Client: The target is phosphoribosyl-dephospho-CoA transferase from Streptosporangiaceae. What chemical problem does the site pose for a minibinder?

Target sequence: MAVTMAVTMAVTMKATTRPHDLLRLTGSAALGTVLTTVLPHWARASLTACPWVVVRRAPHPPGLIPVGVRGPGRSRRHAMFVPAGSVVLRVSPEELAGRRPRLSRLAATVSAVAVRLADEMGGEAVWGPVGSVGFELATGHPATHPESDLDLLIRAPHRIEPATAARLAAALTALPSVVDCQLETPCGGISLNEWAGGRRPVMARTCDGPELVDDPWARG

Starting binder: SLLDAALVLMLSMDDEQTKEAVRFLLKESPDKEKVKELARFKLKHFADGMSDELKEFLREVIASN

A model of the two together, with the target as the first chain:
């Protein structure tokens, strides 16, 4: 039991940590001391109630993971670093794609997204909810409200043709909830709507900040 | 650990917390080069949020033997 859990934790922590992954932090007293020292009161309260953070796209030194602490509401986020050794569990967005949101409109939207992605990109499409829906599904702590959007991430290591992107973008506008979709490309995170719209260059969110790129797949 | 906590504090936006973390790490860390690496990282990526006093402090840390 203890050896198996230690190996599981080591594998979890050594697996590639990617932007939008959700990390559960240890509840040890040592980490609590750091959190008390570096965090605003609301961020400490948030982590006390729910010890989960979201991996950010940012530069980082070895052994530290750039993360954001979710606050109450949509506007409160606190950027910080956590030691890799403080992570006890990692949940990726794609692990959440099969989970049912608490609110029925969001659940219907996630189900419809699964169908549309299979239609346009095939059954091997890798995607998942992020944002408030992803956070609630991963943690079990309430983060969605009746007017919440569905934030969506699609892993796009291979080029998505603009015509395919346009069909997908159009299909997403017909769903019961507003869908905000990001593509994870070799050059960074880009908006599905921007890529589908045909205007170039597009804005890619990279670990070194925003960058205008003509082809998000040229690097990979 | 207290060393890990100090590494996190070194990257905080508070000048005095940063200085205290660096002083602790220079005294207690078995790996002084990691402290210099973090100082270089902070100067490169956090410059806009640092006072000139803190920038000079970190440059001196990097230059020390």
């Amino acid at each position: 039991m203890a050896v198996t859990m230690a190996v599981t934790m080591a594998v979890t922590m050594k697996a590639t940590t990617r932007p939008h992954d959700l990390l559960r932090l240890t509840g040890s007293a040592a980490l609590g001391t750091v959190l008390t020292t570096v965090l605003p009161h609301w961020a400490r309260a948030s982590l006390t109630a729910c010890p989960w953070v979201v991996v950010r796209r940012a530069p980082h030194p070895p052994g530290l993971i750039p993360v954001g602490v979710r606050g109450p509401g949509r506007s409160r986020r606190h950027a910080m670093f956590v030691p890799a050794g403080s992570v006890v569990l990692r949940v990726s967005p794609e692990e959440l794609a099969g989970r049912r949101p608490r609110l029925s409109r969001l659940a219907a939207t996630v189900s419809a997204v699964a169908v549309r992605l299979a239609d346009e990109m095939g059954g091997e499409a890798v995607w998942g909810p992020v944002g408030s829906v992803g956070f609630e599904l991963a943690t079990g702590h309430p983060a969605t409200h009746p007017e919440s959007d569905l934030d969506l991430l699609i892993r796009a290591p291979h080029r998505i043709e603009p015509a395919t992107a346009a069909r997908l973008a159009a299909a997403l506008t017909a769903l019961p909830s507003v869908v905000d979709c990001q593509l994870e490309t070799p050059c960074g995170g880009i908006s599905l709507n921007e890529w589908a719209g045909g205007r170039r260059p597009v804005m890619a969110r990279t670990c070194d900040g925003p960058e205008l790129v003509d082809d998000p797949w040229a690097r990979g | 650990s207290l060393l890990d906590a100090a590494l996190v504090l070194m990257l905080s936006m508070d000048d005095e917390q940063t200085k205290e973390a660096v002083r602790f790490l220079l005294k207690e860390s078995p790996d002084k080069e990691k402290v210099k690496e973090l100082a270089r990282f902070k100067l490169k990526h956090f410059a806009d949020g640092m006072s000139d006093e803190l920038k000079e402090f970190l440059r001196e840390v990097i230059a020390s033997n």

Consultant: The site is largely nonpolar, so recognition depends heavily on matching its shape. The target offers a helix bearing A30, V34, T37 and V38, strands bearing L64, M80, F81 and P83, and a proline-rich loop from P59 to P62. The binder meets these with its first and third helices. All structures and binding outcomes here are computed predictions, and none has been measured.

Client: Following M13G, how does the binder compare with the starting design?

Consultant: It is predicted to bind better. M13, in a binder loop, makes no steady target contact. Glycine there brushes target V38, and the binder's neighbouring S12 now rests against that valine. Removing the side chain may let this stretch settle closer. The mutant becomes the parent, the design on which further changes are made.

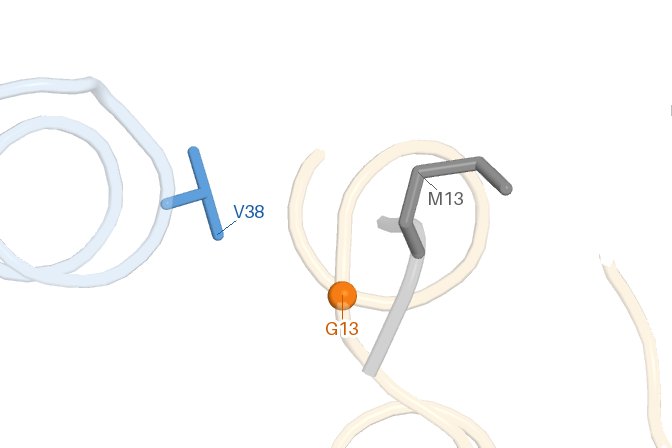
M13G near target V38, with the old binder laid onto the new pose; the old side chain is gray, the new residue orange and the target's residues blue. Each close-up shows one of several predicted models, with close polar atoms joined by dashes; the text follows the consensus of the predictions, so the two can differ.

Client: Does F41L reduce the binder's affinity?

Consultant: Yes, predicted affinity falls sharply. F41, on the binder's third helix, lies against target P59, H60, P61 and F81. Aromatic faces pair well with proline rings and other aromatics. Leucine is nonpolar but has no flat face, which may be why the mutant has no reliable placement. F41 stays.

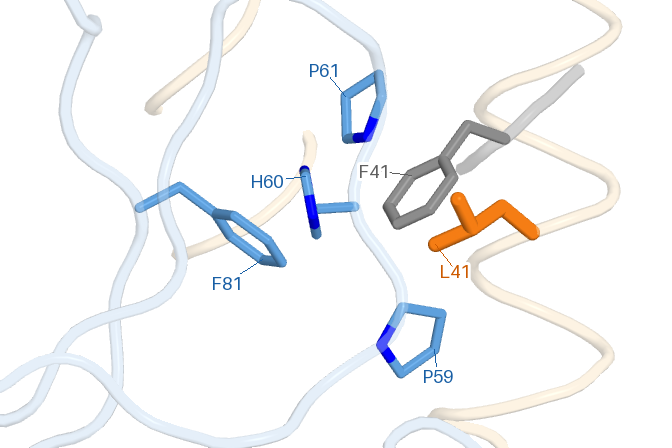
F41L beside target P59, H60, P61 and F81.

Client: Which better describes F41N, a stronger binder than the parent or a weaker one?

Consultant: A far weaker one in the predictions, with no dependable bound structure. Asparagine puts a small polar amide where phenylalanine meets the target's rings. It probably covers less surface and is costly to take out of water. The parent stands.

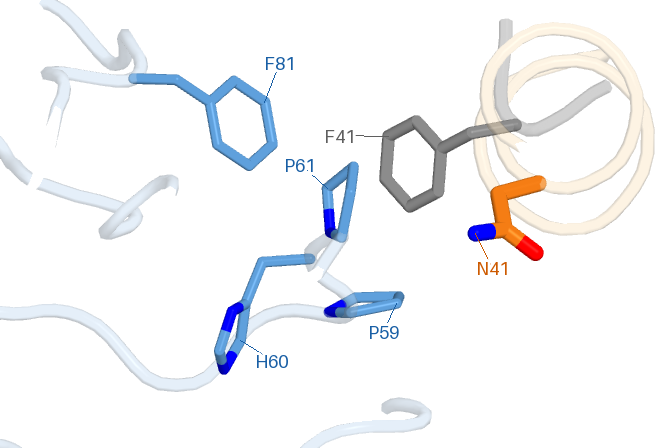
F41N with target P59, H60, P61 and F81.

Client: If the binder carried G13V, would binding get stronger?

Consultant: No, it is expected to weaken greatly. The loop glycine sits just within reach of target V38, while the valine mutant cannot be placed with certainty. Since glycine outranks both methionine and valine, the loop may need its small size or its backbone freedom. G13 stays.

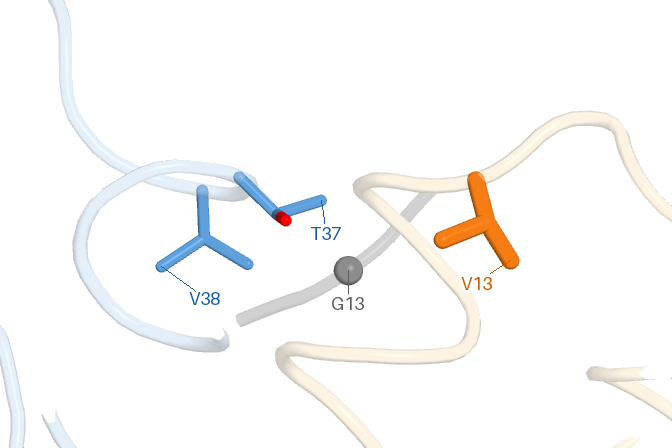
G13V laid onto the parent's pose, near target T37 and V38.

Client: How does D4V compare with the parent?

Consultant: It is predicted to bind far worse. D4, on the binder's first helix, leans on target P83. Valine might seem a natural partner for proline, yet no trustworthy complex emerges. Aspartate often stabilizes the start of a helix, so the loss may lie within the binder. D4 is kept.

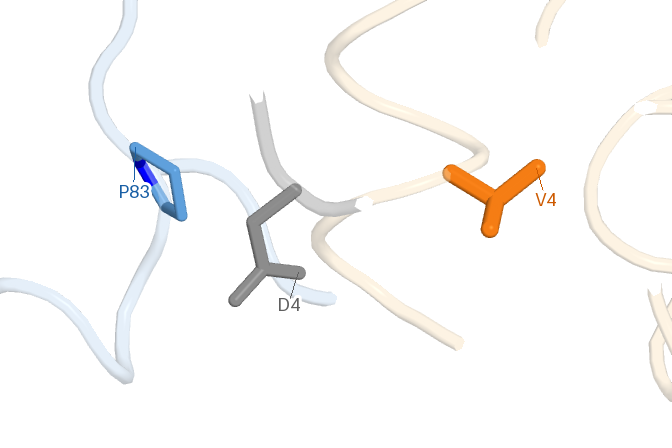
D4V laid onto the parent's pose, beside target P83.

Client: Does Q17V reduce affinity?

Consultant: No, predicted affinity seems steady. Q17, on the binder's second helix, only grazes target T37 and V38. Valine sits more firmly on T37, while binder V8 gains target V82 and binder L9 gains T37. The added contacts bring no clear benefit, so the change is not carried forward.

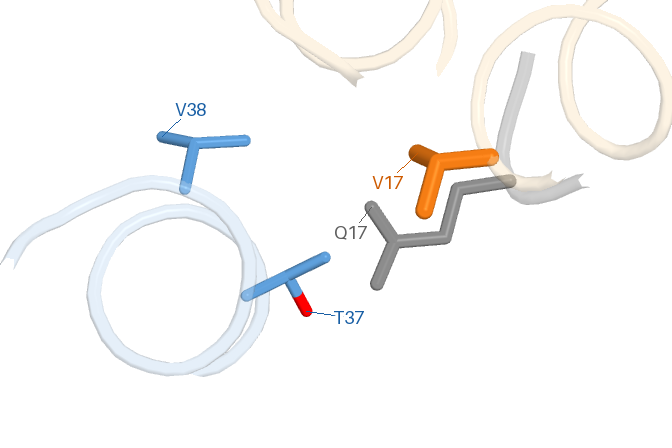
Q17V beside target T37 and V38.

Client: Is V8Q a stronger binder than the parent, or a weaker one?

Consultant: A much weaker one, as modelled. V8, on the binder's first helix, nestles against target V34 and P83. Glutamine is longer and polar, and those side chains offer its amide no hydrogen bonds. That mismatch may explain why no convincing bound arrangement appears. V8 remains.

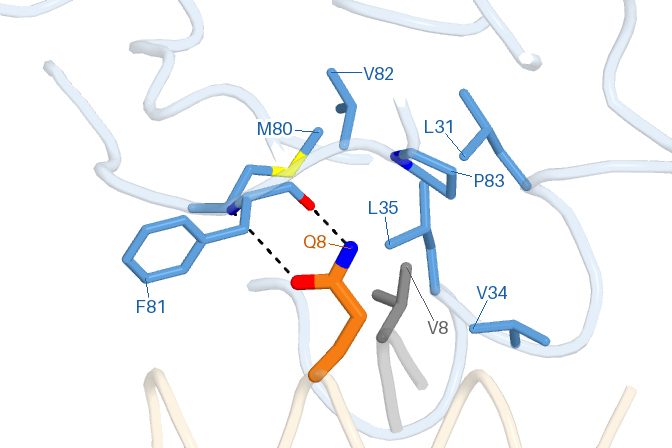
V8Q among target L31, V34, L35, M80, F81, V82 and P83.

Client: With D4K, would binding get stronger?

Consultant: No, predicted binding drops steeply, and the binder's position becomes uncertain. Lysine lengthens the side chain beside target P83 and reverses its charge. With valine also faring badly, a short acidic residue seems preferred, though contact with proline alone does not explain why. D4 stays.

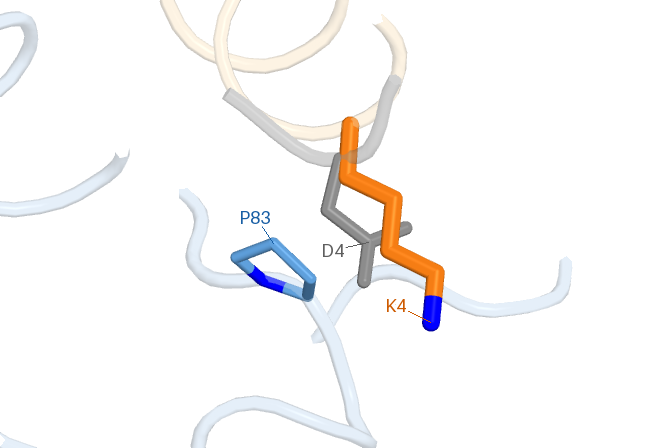
D4K next to target P83.

Client: Following A5I, how does the binder compare?

Consultant: It is computed to bind worse than the parent. On the binder's first helix, alanine and isoleucine both meet target A30 and V34, but in the mutant binder L9 loses its contact with V34. The extra bulk may hold the helices apart. A5 is retained.

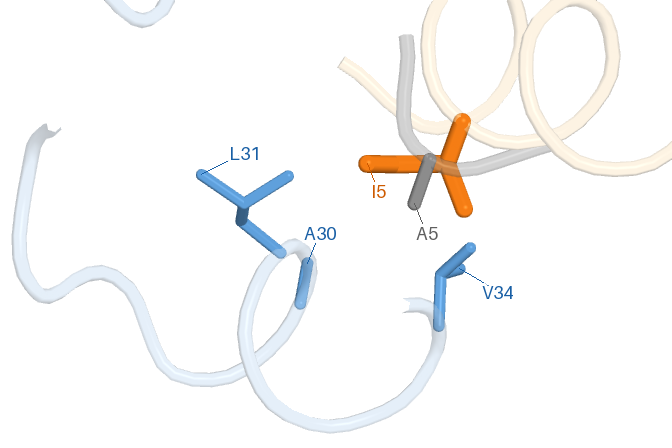
A5I facing target A30, L31 and V34.

Client: Does L7A reduce affinity?

Consultant: No, predicted affinity rises greatly. L7, on the binder's first helix, has no consistent target contact, and alanine only skims target L64. So light a touch hardly explains the gain; perhaps leucine hinders the helix from seating. The new parent carries L7A/M13G.

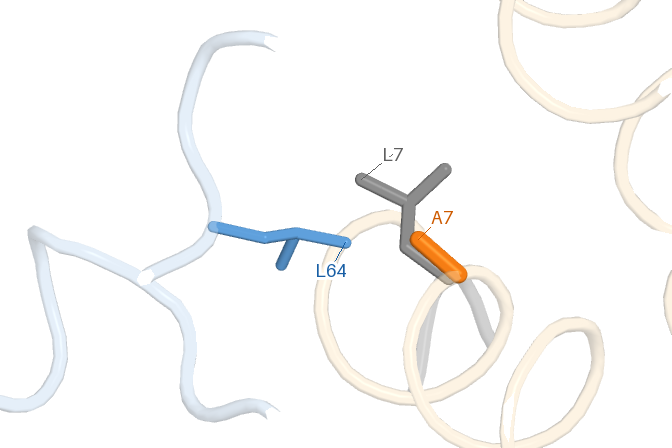
L7A near target L64.

Client: Which describes H45I, stronger or weaker?

Consultant: Neither; it is predicted to bind equivalently. Histidine and isoleucine at this spot on the binder's third helix both rest on target P59, suggesting that the contact does not depend on histidine's ring or polarity. The parent keeps H45.

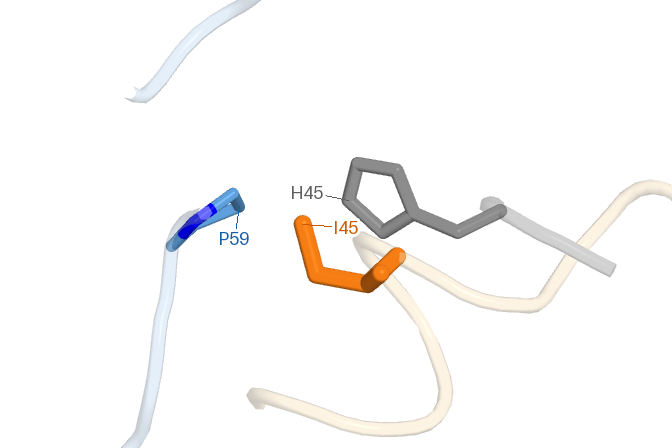
H45I beside target P59.

Client: If the binder carried V8I, would it bind more strongly?

Consultant: No, modelled binding weakens. In this parent, V8 contacts target L31, V34 and P83. Isoleucine keeps V34 and P83 but loses L31, while binder A5 loses target A30 and binder L11 loses target L64. One extra carbon seems enough to shift the first helix. Valine stays.

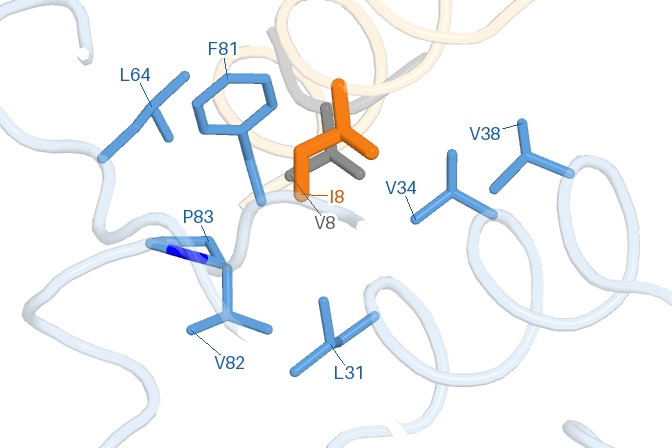
V8I among target L31, V34, V38, L64, F81, V82 and P83.

Client: How does E37Y compare with the parent?

Consultant: It is predicted to bind worse. E37, on the binder's third helix, just reaches target P62, whereas tyrosine lies against both P61 and P62. These contacts do not account for the decline, although glutamate may be better for the helix itself. The change is dropped.

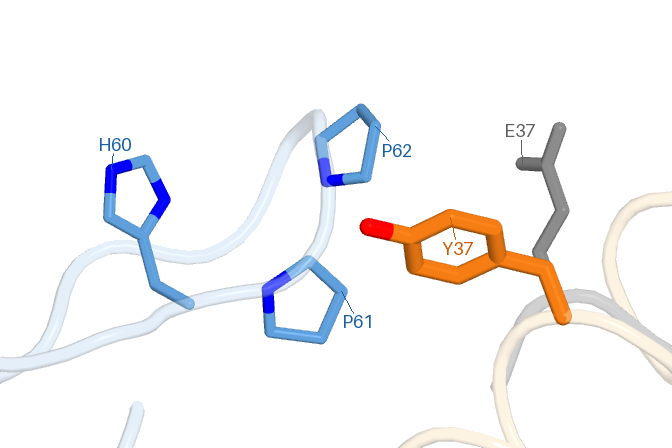
E37Y near target H60, P61 and P62.

Client: Does S12M reduce affinity?

Consultant: No, computed affinity increases. S12, on the binder's first helix, contacts target V38. Methionine keeps that contact and extends to target M80. Its flexible, nonpolar side chain plausibly fills space between the target's helix and strand that serine cannot reach. The parent is now L7A/S12M/M13G.

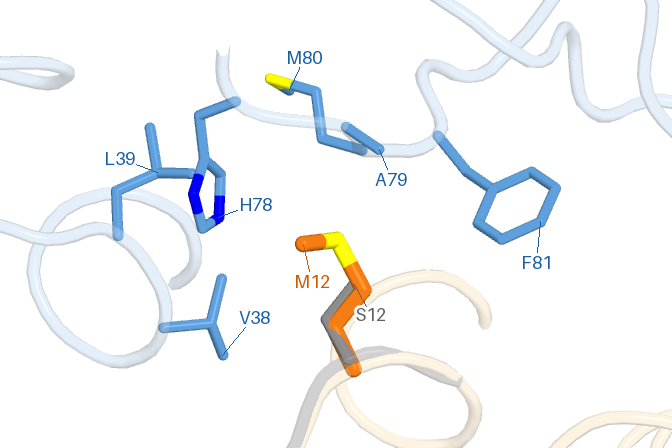
S12M with target V38, L39, H78, A79, M80 and F81.

Client: Is V8Y stronger or weaker than that parent?

Consultant: Far weaker, by prediction. Valine fits against target V34 and P83, while the tyrosine mutant has no credible docked structure. Its ring probably needs too much room, which agrees with glutamine and isoleucine also being larger than valine and ranking below it. V8 is kept.

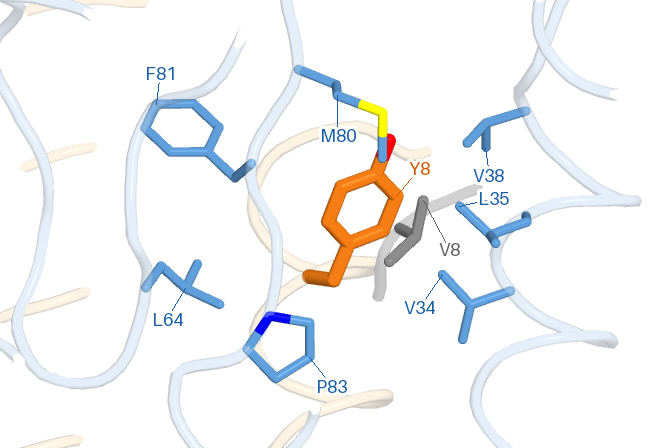
V8Y among target V34, L35, V38, L64, M80, F81 and P83.

Client: If this parent carried F41N, would binding get stronger?

Consultant: No, it is again expected to weaken severely, leaving no well-defined complex. The changes at binder positions 7 and 12 apparently cannot make up for losing the ring against target P59, H60, P61 and F81. F41 stays.

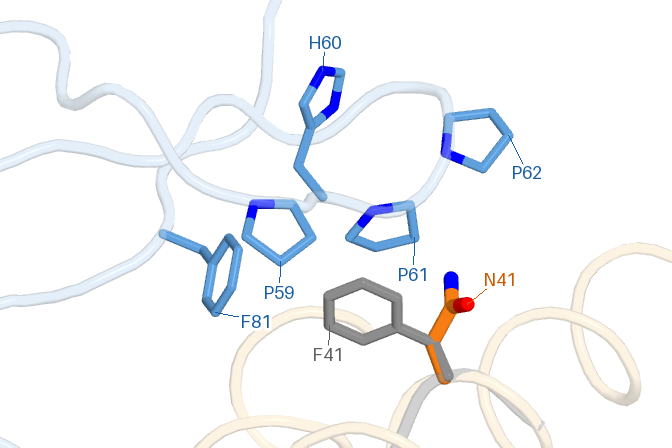
F41N laid onto the parent's pose, with target P59, H60, P61, P62 and F81.

Client: Which design is best overall?

Consultant: L7A/S12M/M13G, which is predicted to bind far better than the start and has a confidently modelled interface.

Final binder: SLLDAAAVLMLMGDDEQTKEAVRFLLKESPDKEKVKELARFKLKHFADGMSDELKEFLREVIASN

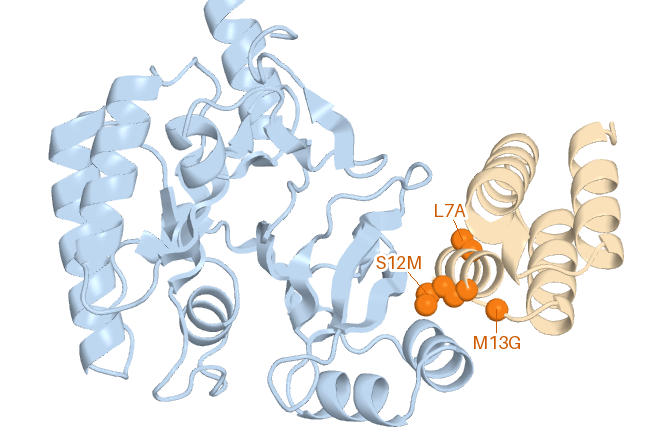
The final complex, with the target pale blue, the binder pale orange and the side chains changed by L7A/S12M/M13G as orange spheres.

Client: What does this target want from a binder?

Consultant: The predictions favor closely fitted nonpolar contacts. Binder F41 supplies an aromatic face for the target's P59 to P61 loop and F81. V8 supplies a compact side chain for target V34 and P83, and M12 a long, flexible one for target V38 and M80. Around them, the predictions favor alanine at binder positions 5 and 7, glycine at 13 and aspartate at 4. Binder L9, L11, L38 and F46 add nonpolar contacts, though no mutant tests them, while position 17 tolerates valine and 45 tolerates isoleucine.

The predictions argue against removing the ring at 41, enlarging 5, 7, 8 or 13, putting valine or lysine at 4, and putting tyrosine at 37. More nonpolar surface appears to help only where the site has room for it.